# Editing an antibody Fv against a DUF4364 protein

Target, a DUF4364 domain-containing protein from the TACK group (possibly one domain of it): MIKKRTYLDIIAEILSAASVNEGVKKTHIMYRVNLSYNQLHYYLNFLTELNLLETVELSKSKVYKITSKGKEFLKEYEKIGKILTKSST

Starting antibody Fv: VH: EVQLVESGGGLVKPGGSLRLSCAASGFTFILYIMHWVRQAPGKGLEWVSSIFATSVLIYYADSVKGRFTISRDNSGNSLFLQMNSLRVEDTAVYYCARLDVPDYGDGFAALFDNWGQGTLVTVSS VL: QSVLTQTPSASGTPGQRVTISCSGSRSNINTPNLYWFQQFPGAAPQLLIYRATERASGVPARFSGSKSDTSASLAISGLRSEDEAHYYCAALKIKNLALVFGGGTKVTVL

Folding the sequences together gives this model.
């Protein structure tokens, strides 16, 4: 069965979805990361406030892009995954 | 059961150094945002420093910037506060606290649900 | 300005309702990251209220939180002698993960 995602897993999925040069719309993030509307709103605000994600206005369209700090976060997230799997003998 | 146990407090002269530790058990430490909060005798609570799970995001109160360094050893389940150039006004009980972010499905909720017992730092000539 | 202002004390007799206020900027008060902590002498703070109105696990229903645009309140109904403690409001500022604490309110049970 699929294990429950941590908030760190959700953040990493959002940042990965936003790792395209042109940015992504929030509905794409919602679909790709499988978020409810409420989760989407809170996580996008959280990541924007932390400067892991940024908004770009494009002709009445709002897109989200990963920041350089967001890319650094993903790099460190991979290290966390390695430490968690290393606990086995 | 979640436990946070601070240690390393003591008496030190102004200008001196101390290193505080917070040993964590009963939860997956590496996944949590950690904080140091202090309380001078007879006074209120004062935030000191925060460190995100990835250590990419580290923040300090203005009163301690350049003197204190927060760090974590995720494989050793430990949080640290290196305190240099100590001043009399740094005298306080120092607590470590974790930030829990439960997934309620209806939004974000951040909780400071577990605190350690505190360790006393006294800076006196 | 990241100051949260609390009056230093409040009192009541057993069975009465005591209300504690916390005032500050809109960004500190009107936020999902507003807390109330209870602290007994010689002990660490304990979470009482989160999201301004939600009771933490195990907190009795006689504790309730409310908020407006620049003010939050903690009410203790049916005051008991074991409620004598210091009470702190706090806000988490997301952009620097800082806790901004109020100055605390000592509640005395007469």
């Amino acid at each position: 069965m699929i294990k429950k995602r941590t908030y760190l897993d959700i953040i990493a999925e959002i940042l990965s979805a936003a790792s395209v040069n042109e940015g992504v719309k929030k509905t794409h993030i919602m679909y790709r990361v499988n978020l409810s509307y409420n989760q989407l709103h809170y996580y996008l605000n959280f990541l924007t406030e932390l400067n892991l994600l940024e908004t770009v206005e494009l002709s009445k369209s709002k897109v989200y892009k990963i920041t350089s700090k967001g890319k650094e976060f993903l790099k460190e997230y991979e290290k966390i995954g390695k430490i968690l799997t290393k606990s086995s003998t | 059961e979640v436990q946070l146990v601070e240690s390393g407090g003591g008496l030190v002269k102004p200008g001196g150094s101390l290193r505080l530790s917070c040993a964590a058990s009963g939860f997956t430490f590496i996944l949590y945002i950690m904080h140091w909060v202090r309380q001078a005798p007879g006074k209120g609570l004062e935030w000191v420093s925060s460190i995100f799970a990835t250590s990419v995001l580290i923040y300090y109160a203005d009163s301690v910037k350049g003197r204190f360094t927060i760090s974590r050893d995720n494989s050793g389940n430990s949080l640290f506060l290196q305190m240099n150039s100590l001043r009399v006004e740094d005298t306080a009980v120092y607590y470590c606290a974790r930030l829990d972010v439960p997934d309620y499905g209806d939004g974000f909720a951040a909780l400071f649900d577990n605190w350690g017992q505190g360790t006393l730092v006294t800076v006196s000539s | 300005q990241s100051v949260l202002t609390q009056t230093p004390s409040a009192s009541g007799t057993p069975g009465q309702r005591v209300t504690i206020s916390c005032s500050g900027s809109r960004s500190n008060i009107n936020t999902p990251n507003l807390y109330w902590f209870q602290q007994f002498p010689g002990a660490a703070p304990q979470l009482l209220i989160y999201r301004a109105t939600e009771r933490a696990s195990g907190v009795p229903a006689r504790f309730s939180g409310s908020k407006s645009d620049t003010s939050a309140s903690l009410a203790i109904s049916g005051l008991r002698s074991e409620d004598e403690a210091h009470y702190y409001c706090a806000a988490l500022k997301i952009k620097n993960l800082a806790l901004v604490f109020g100055g605390g309110t000592k509640v005395t049970v007469l």

The site is largely helical. It includes a nonpolar stretch of Phe46, Leu50 and Phe73, a second formed by Ile80, Ile83 and Leu84, and Tyr7 and Leu8 near the N-terminus. Polar residues such as Asn38, Gln39, Lys69 and Glu76 also take part. All three heavy-chain CDR loops and CDR-L3 make contact.

Binder residues carry H: or L: for the heavy or light chain, numbered sequentially along each, and target residues have no prefix. Every structure and binding change here is a computer prediction, with no measurement behind it.

## 1. H:33, H:52 and L:94

The variant changes H:isoleucine 33 to tyrosine, H:phenylalanine 52 to tyrosine and L:isoleucine 94 to proline. Computed binding goes down sharply, and the binder cannot be placed reliably.

In the starting design, H:Ile33 grazes Tyr7, H:Phe52 sits among Leu8, Phe46 and Phe73, and L:Ile94 covers Phe46, Glu49 and Leu50. A hydroxyl may be costly in the nonpolar surroundings of H:52, and proline restricts the backbone, but the three effects cannot be separated.

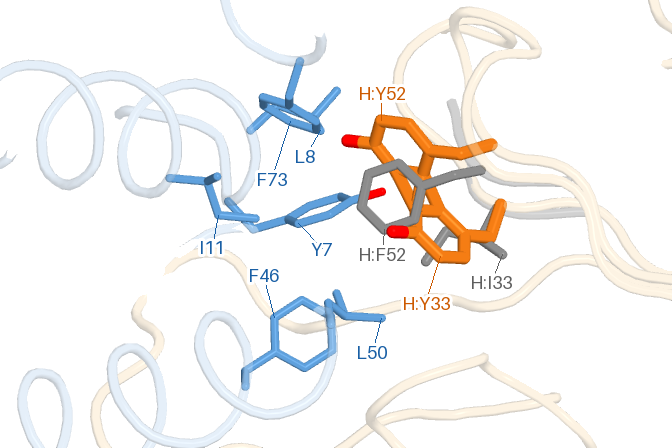
H:phenylalanine 52 to tyrosine and H:isoleucine 33 to tyrosine, laid onto the earlier pose near Tyr7, Leu8, Phe46 and Phe73, with old side chains gray, new ones orange and target residues blue. Only one of the repeated predictions is pictured each time, with dashes for its possible hydrogen bonds; a bond that most other predictions lack is treated as absent in the text.

## 2. H:33, H:52 and H:106

Here the edits are H:isoleucine 33 to leucine, H:phenylalanine 52 to tyrosine and H:aspartate 106 to histidine. Computed binding goes down, again without a dependable pose.

H:Asp106 hydrogen-bonds to Asn38 through its backbone, which histidine could in principle also do. The tyrosine at H:52 is shared with variant 1, making it a suspect, though both variants also alter H:33.

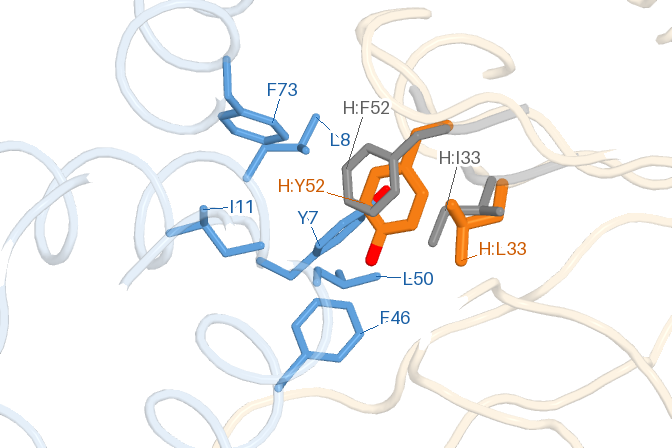
H:phenylalanine 52 to tyrosine and H:isoleucine 33 to leucine, with Tyr7, Leu8, Phe46 and Phe73.

## 3. H:31

With H:leucine 31 to tyrosine, in CDR-H1, computed binding goes down.

The backbone hydrogen bond to Tyr7 survives, but the ring lies against Thr6 and Leu84 and gives up the leucine's contact with Leu8. Elsewhere, L:Ile94 loses Glu49. The larger side chain probably fits less well beside Leu8.

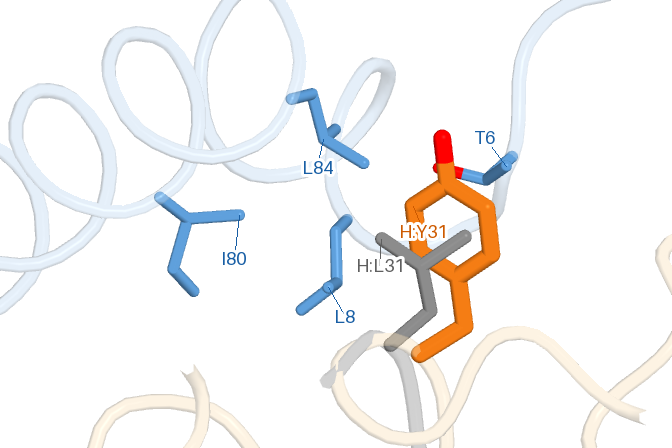
H:leucine 31 to tyrosine, among Thr6, Leu8, Ile80 and Leu84.

## 4. H:56, H:101 and L:94

This variant combines H:valine 56 to threonine, H:valine 101 to isoleucine and L:isoleucine 94 to lysine. Computed binding goes down a long way, and the pose is uncertain.

H:Val56 normally rests along Lys69, Glu72 and Glu76, and H:Val101 against Tyr7. Lysine at L:94 might pair with Glu49, but it also brings a charge to Phe46 and Leu50, one possible cause among three.

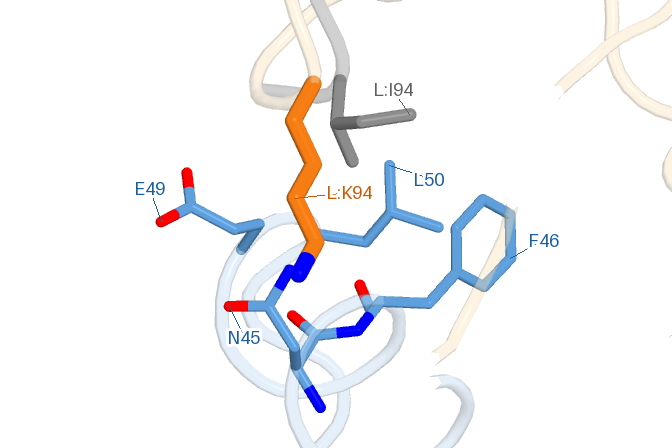
L:isoleucine 94 to lysine, laid onto the earlier pose beside Phe46, Glu49 and Leu50.

## 5. H:57

A single CDR-H2 edit, H:leucine 57 to arginine, sends computed binding down steeply.

The leucine touches Leu50 and Lys69, while the arginine variant has no trustworthy placement. A long, positive side chain is likely a poor neighbor both for a leucine and for another positive charge.

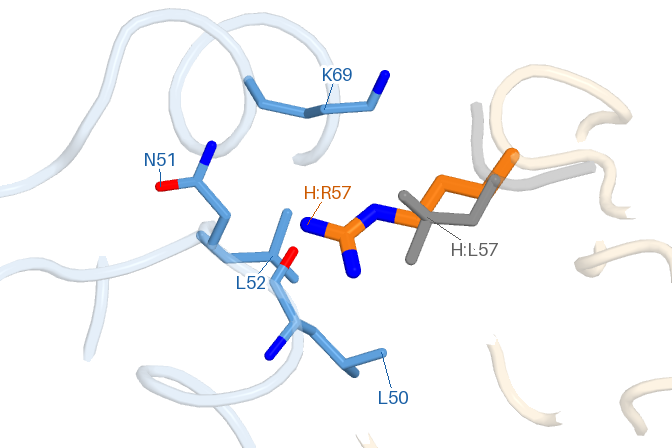
H:leucine 57 to arginine, laid onto the earlier pose near Leu50, Leu52 and Lys69.

## 6. L:51

After L:arginine 51 to lysine, in CDR-L2, computed binding stays about level.

Neither residue touches the target consistently, and the charge is conserved. H:Phe108 picks up Tyr43 to no evident benefit. The starting design remains the best design so far.

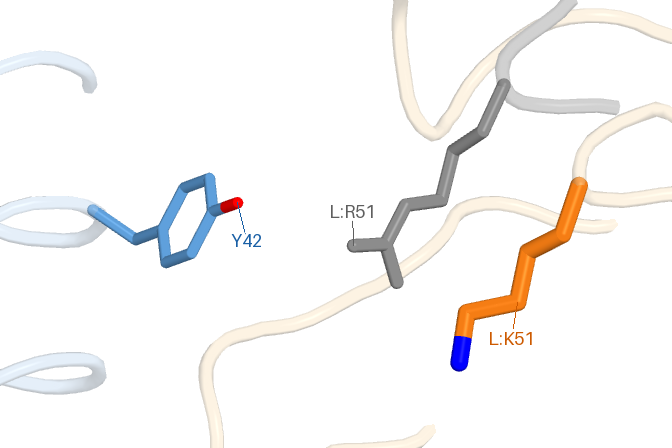
L:arginine 51 to lysine, shown with Tyr42.

## 7. L:97

The edit is L:leucine 97 to glutamine, and computed binding goes down.

The leucine rests on Leu50, whereas glutamine only brushes Phe46. H:Phe52 also loses Phe73 and H:Val56 loses Glu76, although H:Phe108 gains Tyr43. A polar amide seems a poor cover for this greasy surface, and the loosening reaches the heavy chain.

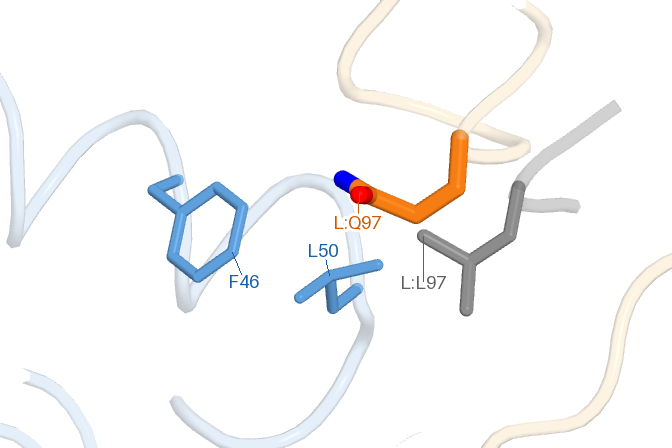
L:leucine 97 to glutamine, beside Phe46 and Leu50.

## 8. H:57 and H:105

Pairing H:leucine 57 to methionine with H:glycine 105 to alanine takes computed binding down.

Methionine keeps Leu50 and Lys69 and adds Leu52, and alanine keeps the backbone hydrogen bond to Ser36. These contacts do not explain the decline. Methionine's flexibility or the loss of glycine's backbone freedom could be responsible.

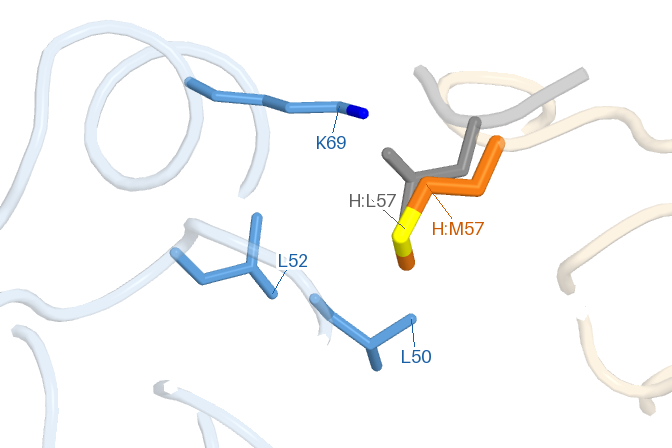
H:leucine 57 to methionine, with Leu50, Leu52 and Lys69.

## 9. H:31

Computed binding with H:leucine 31 to asparagine goes down, and no clear pose emerges.

Asparagine is close to leucine in size but polar, so it offers Leu8 little nonpolar surface. Together with variant 3, this suggests a preference for a modest aliphatic side chain.

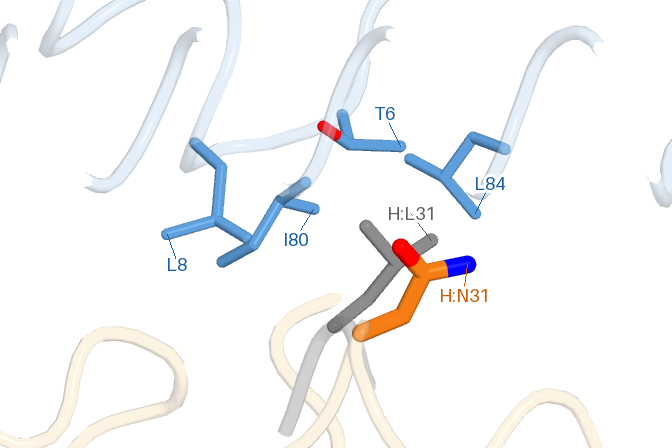
H:leucine 31 to asparagine, among Thr6, Leu8, Ile80 and Leu84.

## 10. H:30, H:54 and H:56

The edits are H:isoleucine 30 to leucine, H:threonine 54 to arginine and H:valine 56 to leucine. Computed binding goes down heavily, leaving the binder's position unresolved.

H:Ile30 meets Ile80, Ile83 and Leu84, H:Thr54 meets Phe73 and Glu76, and H:Val56 lies along the same helix. Arginine could complement Glu76 but may be too bulky here. All three edits also remove beta-branching, so the cause stays open.

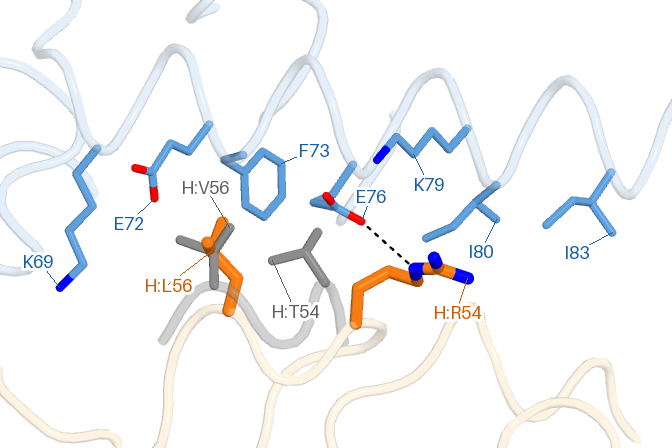
H:threonine 54 to arginine and H:valine 56 to leucine, facing Lys69, Glu72, Phe73 and Glu76.

## 11. H:31 and H:56

H:leucine 31 to valine and H:valine 56 to isoleucine leave computed binding essentially unchanged.

H:Val31 keeps Leu8 and the hydrogen bond to Tyr7, and adds Leu84. H:Ile56 keeps Lys69 and Glu72 and trades Glu76 for Phe73. Both positions appear to tolerate these branched aliphatic replacements, at least together. The edits are not carried forward.

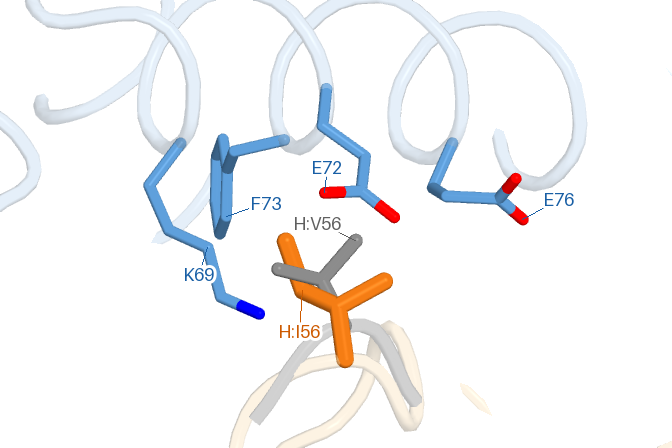
H:valine 56 to isoleucine, against Lys69, Glu72, Phe73 and Glu76.

## 12. H:56, H:101 and L:94

Next come H:valine 56 to proline, H:valine 101 to isoleucine and L:isoleucine 94 to leucine. Computed binding goes down by a wide margin, with no reliable pose.

Proline removes a backbone NH and may distort CDR-H2 beside Lys69 and Glu72. However, variant 4 alters the same positions and shares H:Ile101, so crowding at Tyr7 or a poorer fit on Phe46 and Leu50 is also possible.

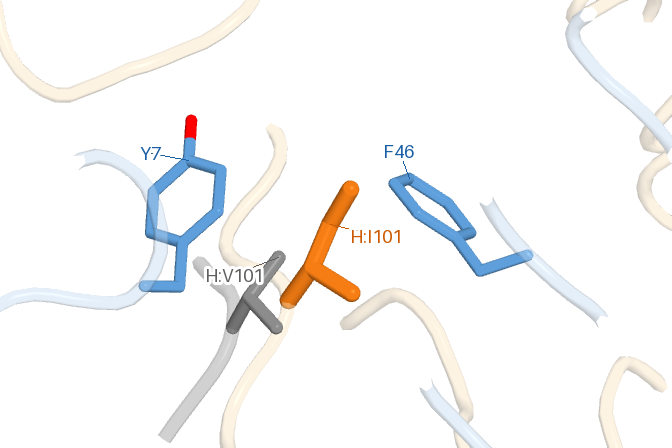
H:valine 101 to isoleucine, laid onto the earlier pose near Tyr7 and Phe46.

## 13. H:110

With H:alanine 110 to leucine, in CDR-H3, computed binding goes up strongly.

Alanine has no lasting target contact, and leucine just reaches Phe46. Elsewhere in the loop, H:Asp103 gains a salt bridge to Lys4, and H:Asp106 gains a hydrogen bond and close contact with Asn38. H:Leu31 loses Leu8. Such a light touch on Phe46 hardly accounts for the gain, so the leucine may also help seat CDR-H3. This becomes the best design so far.

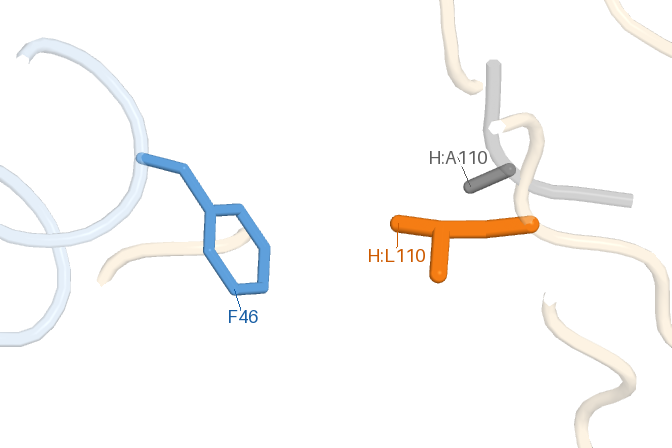
H:alanine 110 to leucine, next to Phe46.

## 14. H:54 and H:108

The variant adds H:threonine 54 to aspartate and H:phenylalanine 108 to methionine. Computed binding goes down drastically, and the binder adopts a different pose.

In the best design so far, H:Phe108 nestles among Tyr7, Tyr42, Tyr43 and Phe46, with a backbone hydrogen bond to Tyr42. Methionine only skims Tyr31. H:Asp54 leaves Phe73 and Glu76 and forms a salt bridge with Arg32. Losing the ring from an aromatic cluster, or bringing a negative charge to Glu76, could each disfavor the original site.

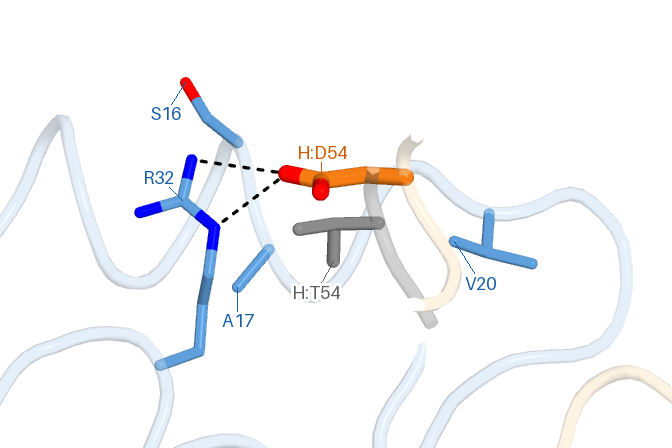
H:threonine 54 to aspartate, with the old binder laid onto the new pose near Ser16, Ala17, Val20 and Arg32.

## 15. H:30 and H:100

H:isoleucine 30 to valine and H:aspartate 100 to glycine move computed binding up.

The shorter valine keeps Ile80 and Leu84 but lets go of Ile83. Neither residue at H:100 has a stable target contact, so the contacts leave the gain unexplained. Removing a charge or freeing the base of CDR-H3 may help. Both edits join H:Leu110 in the best design so far.

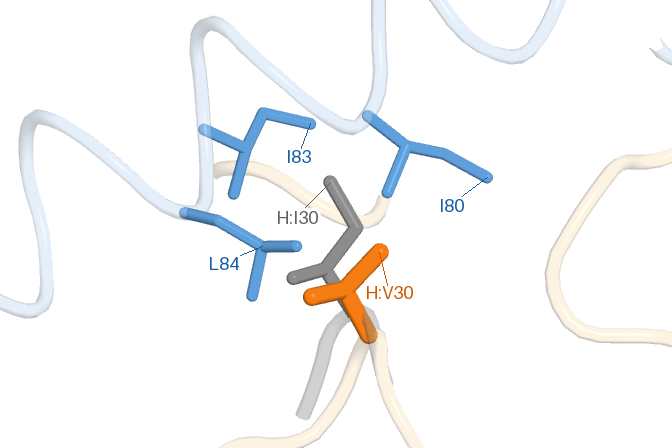
H:isoleucine 30 to valine, facing Ile80, Ile83 and Leu84.

## 16. H:53, H:103 and L:33

The edits are H:alanine 53 to valine, H:aspartate 103 to proline and L:asparagine 33 to glycine. Computed binding goes up.

Valine keeps the contact with Leu8 and offers it more nonpolar surface. H:Phe52 trades Leu8 for Leu52, and H:Val56 trades Glu76 for Phe73. H:Asp103 no longer holds a steady contact by this stage, and neither does the proline or either residue at L:33. Better filling near Leu8 and a stiffer CDR-H3 are both plausible, but neither is isolated. All three edits carry into the best design so far.

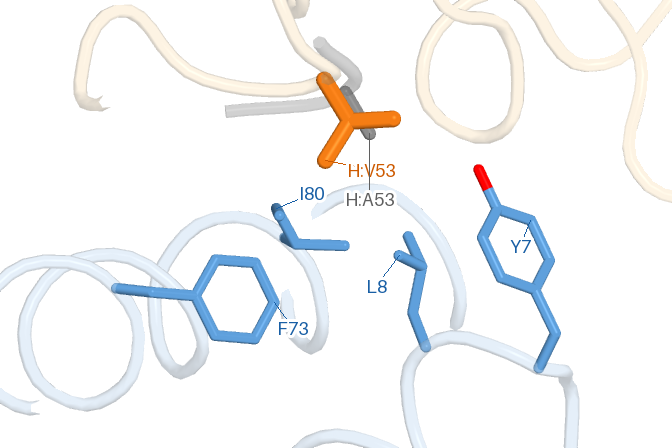
H:alanine 53 to valine, with Tyr7, Leu8, Phe73 and Ile80.

## 17. H:101 and H:107

Changing H:valine 101 to methionine and H:glycine 107 to phenylalanine brings computed binding down.

Methionine touches Tyr7 more lightly than valine does, and phenylalanine loses even the glycine's faint contact with Tyr42. H:Tyr104 reaches Lys4, but H:Asp106 loses its hydrogen bond to Asn38 and H:Leu110 comes off Phe46. The added bulk seems to unsettle the loop.

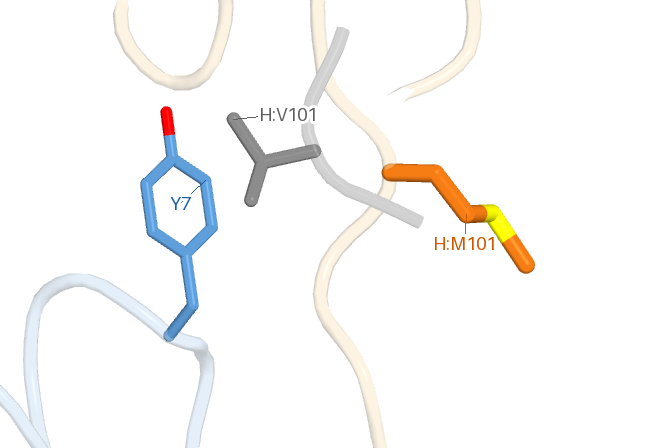
H:valine 101 to methionine, beside Tyr7.

## 18. H:110 and L:97

With H:leucine 110 to glutamate and L:leucine 97 to methionine, computed binding goes down markedly, and the pose shifts.

H:Leu110 by now rests against Phe46, a contact glutamate does not keep. L:Met97 retains Leu50 and adds Phe46. H:Pro102 and H:Tyr104 engage Tyr42, but H:Phe52 loses Leu52, and the hydrogen bonds from H:Val56 to Lys69 and from H:Asp106 to Asn38 disappear. Given variant 13, the charge at H:110 is the likelier cause, though methionine may contribute.

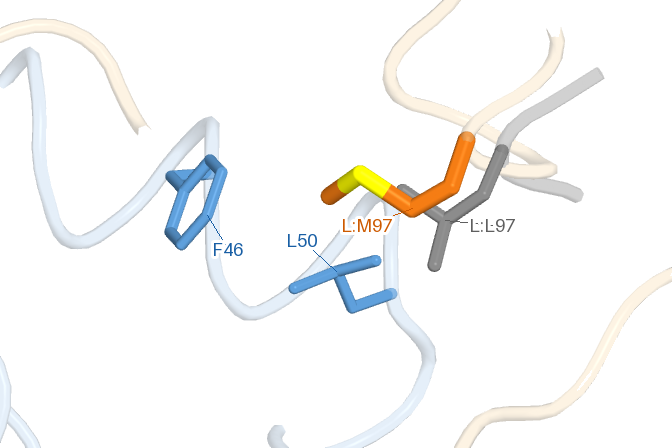
L:leucine 97 to methionine, beside Phe46 and Leu50.

## The final design

Variant 16 is the best overall: VH: EVQLVESGGGLVKPGGSLRLSCAASGFTFVLYIMHWVRQAPGKGLEWVSSIFVTSVLIYYADSVKGRFTISRDNSGNSLFLQMNSLRVEDTAVYYCARLGVPPYGDGFALLFDNWGQGTLVTVSS VL: QSVLTQTPSASGTPGQRVTISCSGSRSNINTPGLYWFQQFPGAAPQLLIYRATERASGVPARFSGSKSDTSASLAISGLRSEDEAHYYCAALKIKNLALVFGGGTKVTVL

It differs from the start by H:Val30, H:Val53, H:Gly100, H:Pro103, H:Leu110 and L:Gly33. Its computed binding is far higher, and its interface is predicted with confidence.

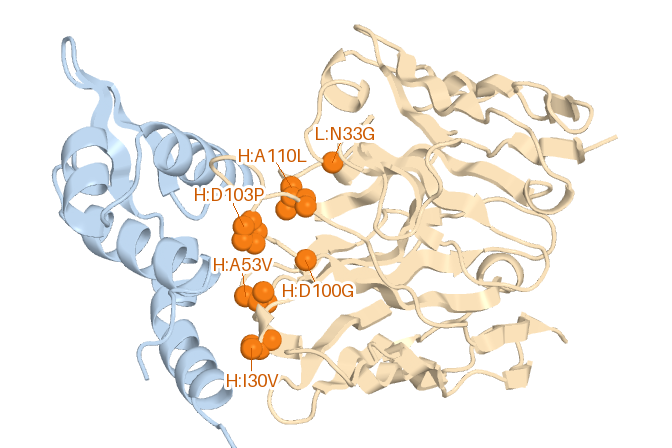
The whole final complex, with the target pale blue, the binder pale orange and side chains that differ from the start as orange spheres.

## What this target wants

The predictions favor nonpolar cover over Phe46, Leu50, Leu52 and Phe73, supplied by phenylalanine at H:52, isoleucine at L:94, and leucines at H:57, H:110 and L:97. Leucine at H:110 is the only gain traced to a single edit. H:Phe108 provides a ring for Tyr42, Tyr43 and Phe46.

Around Tyr7, Leu8, Ile80 and Leu84, they favor compact aliphatic residues: valine at H:30, H:53 and H:101, and leucine or perhaps valine at H:31. Threonine at H:54 and valine or isoleucine at H:56 suit the helix bearing Glu72 and Glu76. Hydrogen bonds from the H:31 backbone to Tyr7, the H:56 backbone to Lys69 and H:Asp106 to Asn38 complete the interface.

Single edits argue against tyrosine or asparagine at H:31, arginine at H:57 and glutamine at L:97. Combined edits advise caution, less firmly, over tyrosine at H:52, charge at H:54, H:110 or L:94, extra bulk at H:101 or H:107, and loss of the ring at H:108.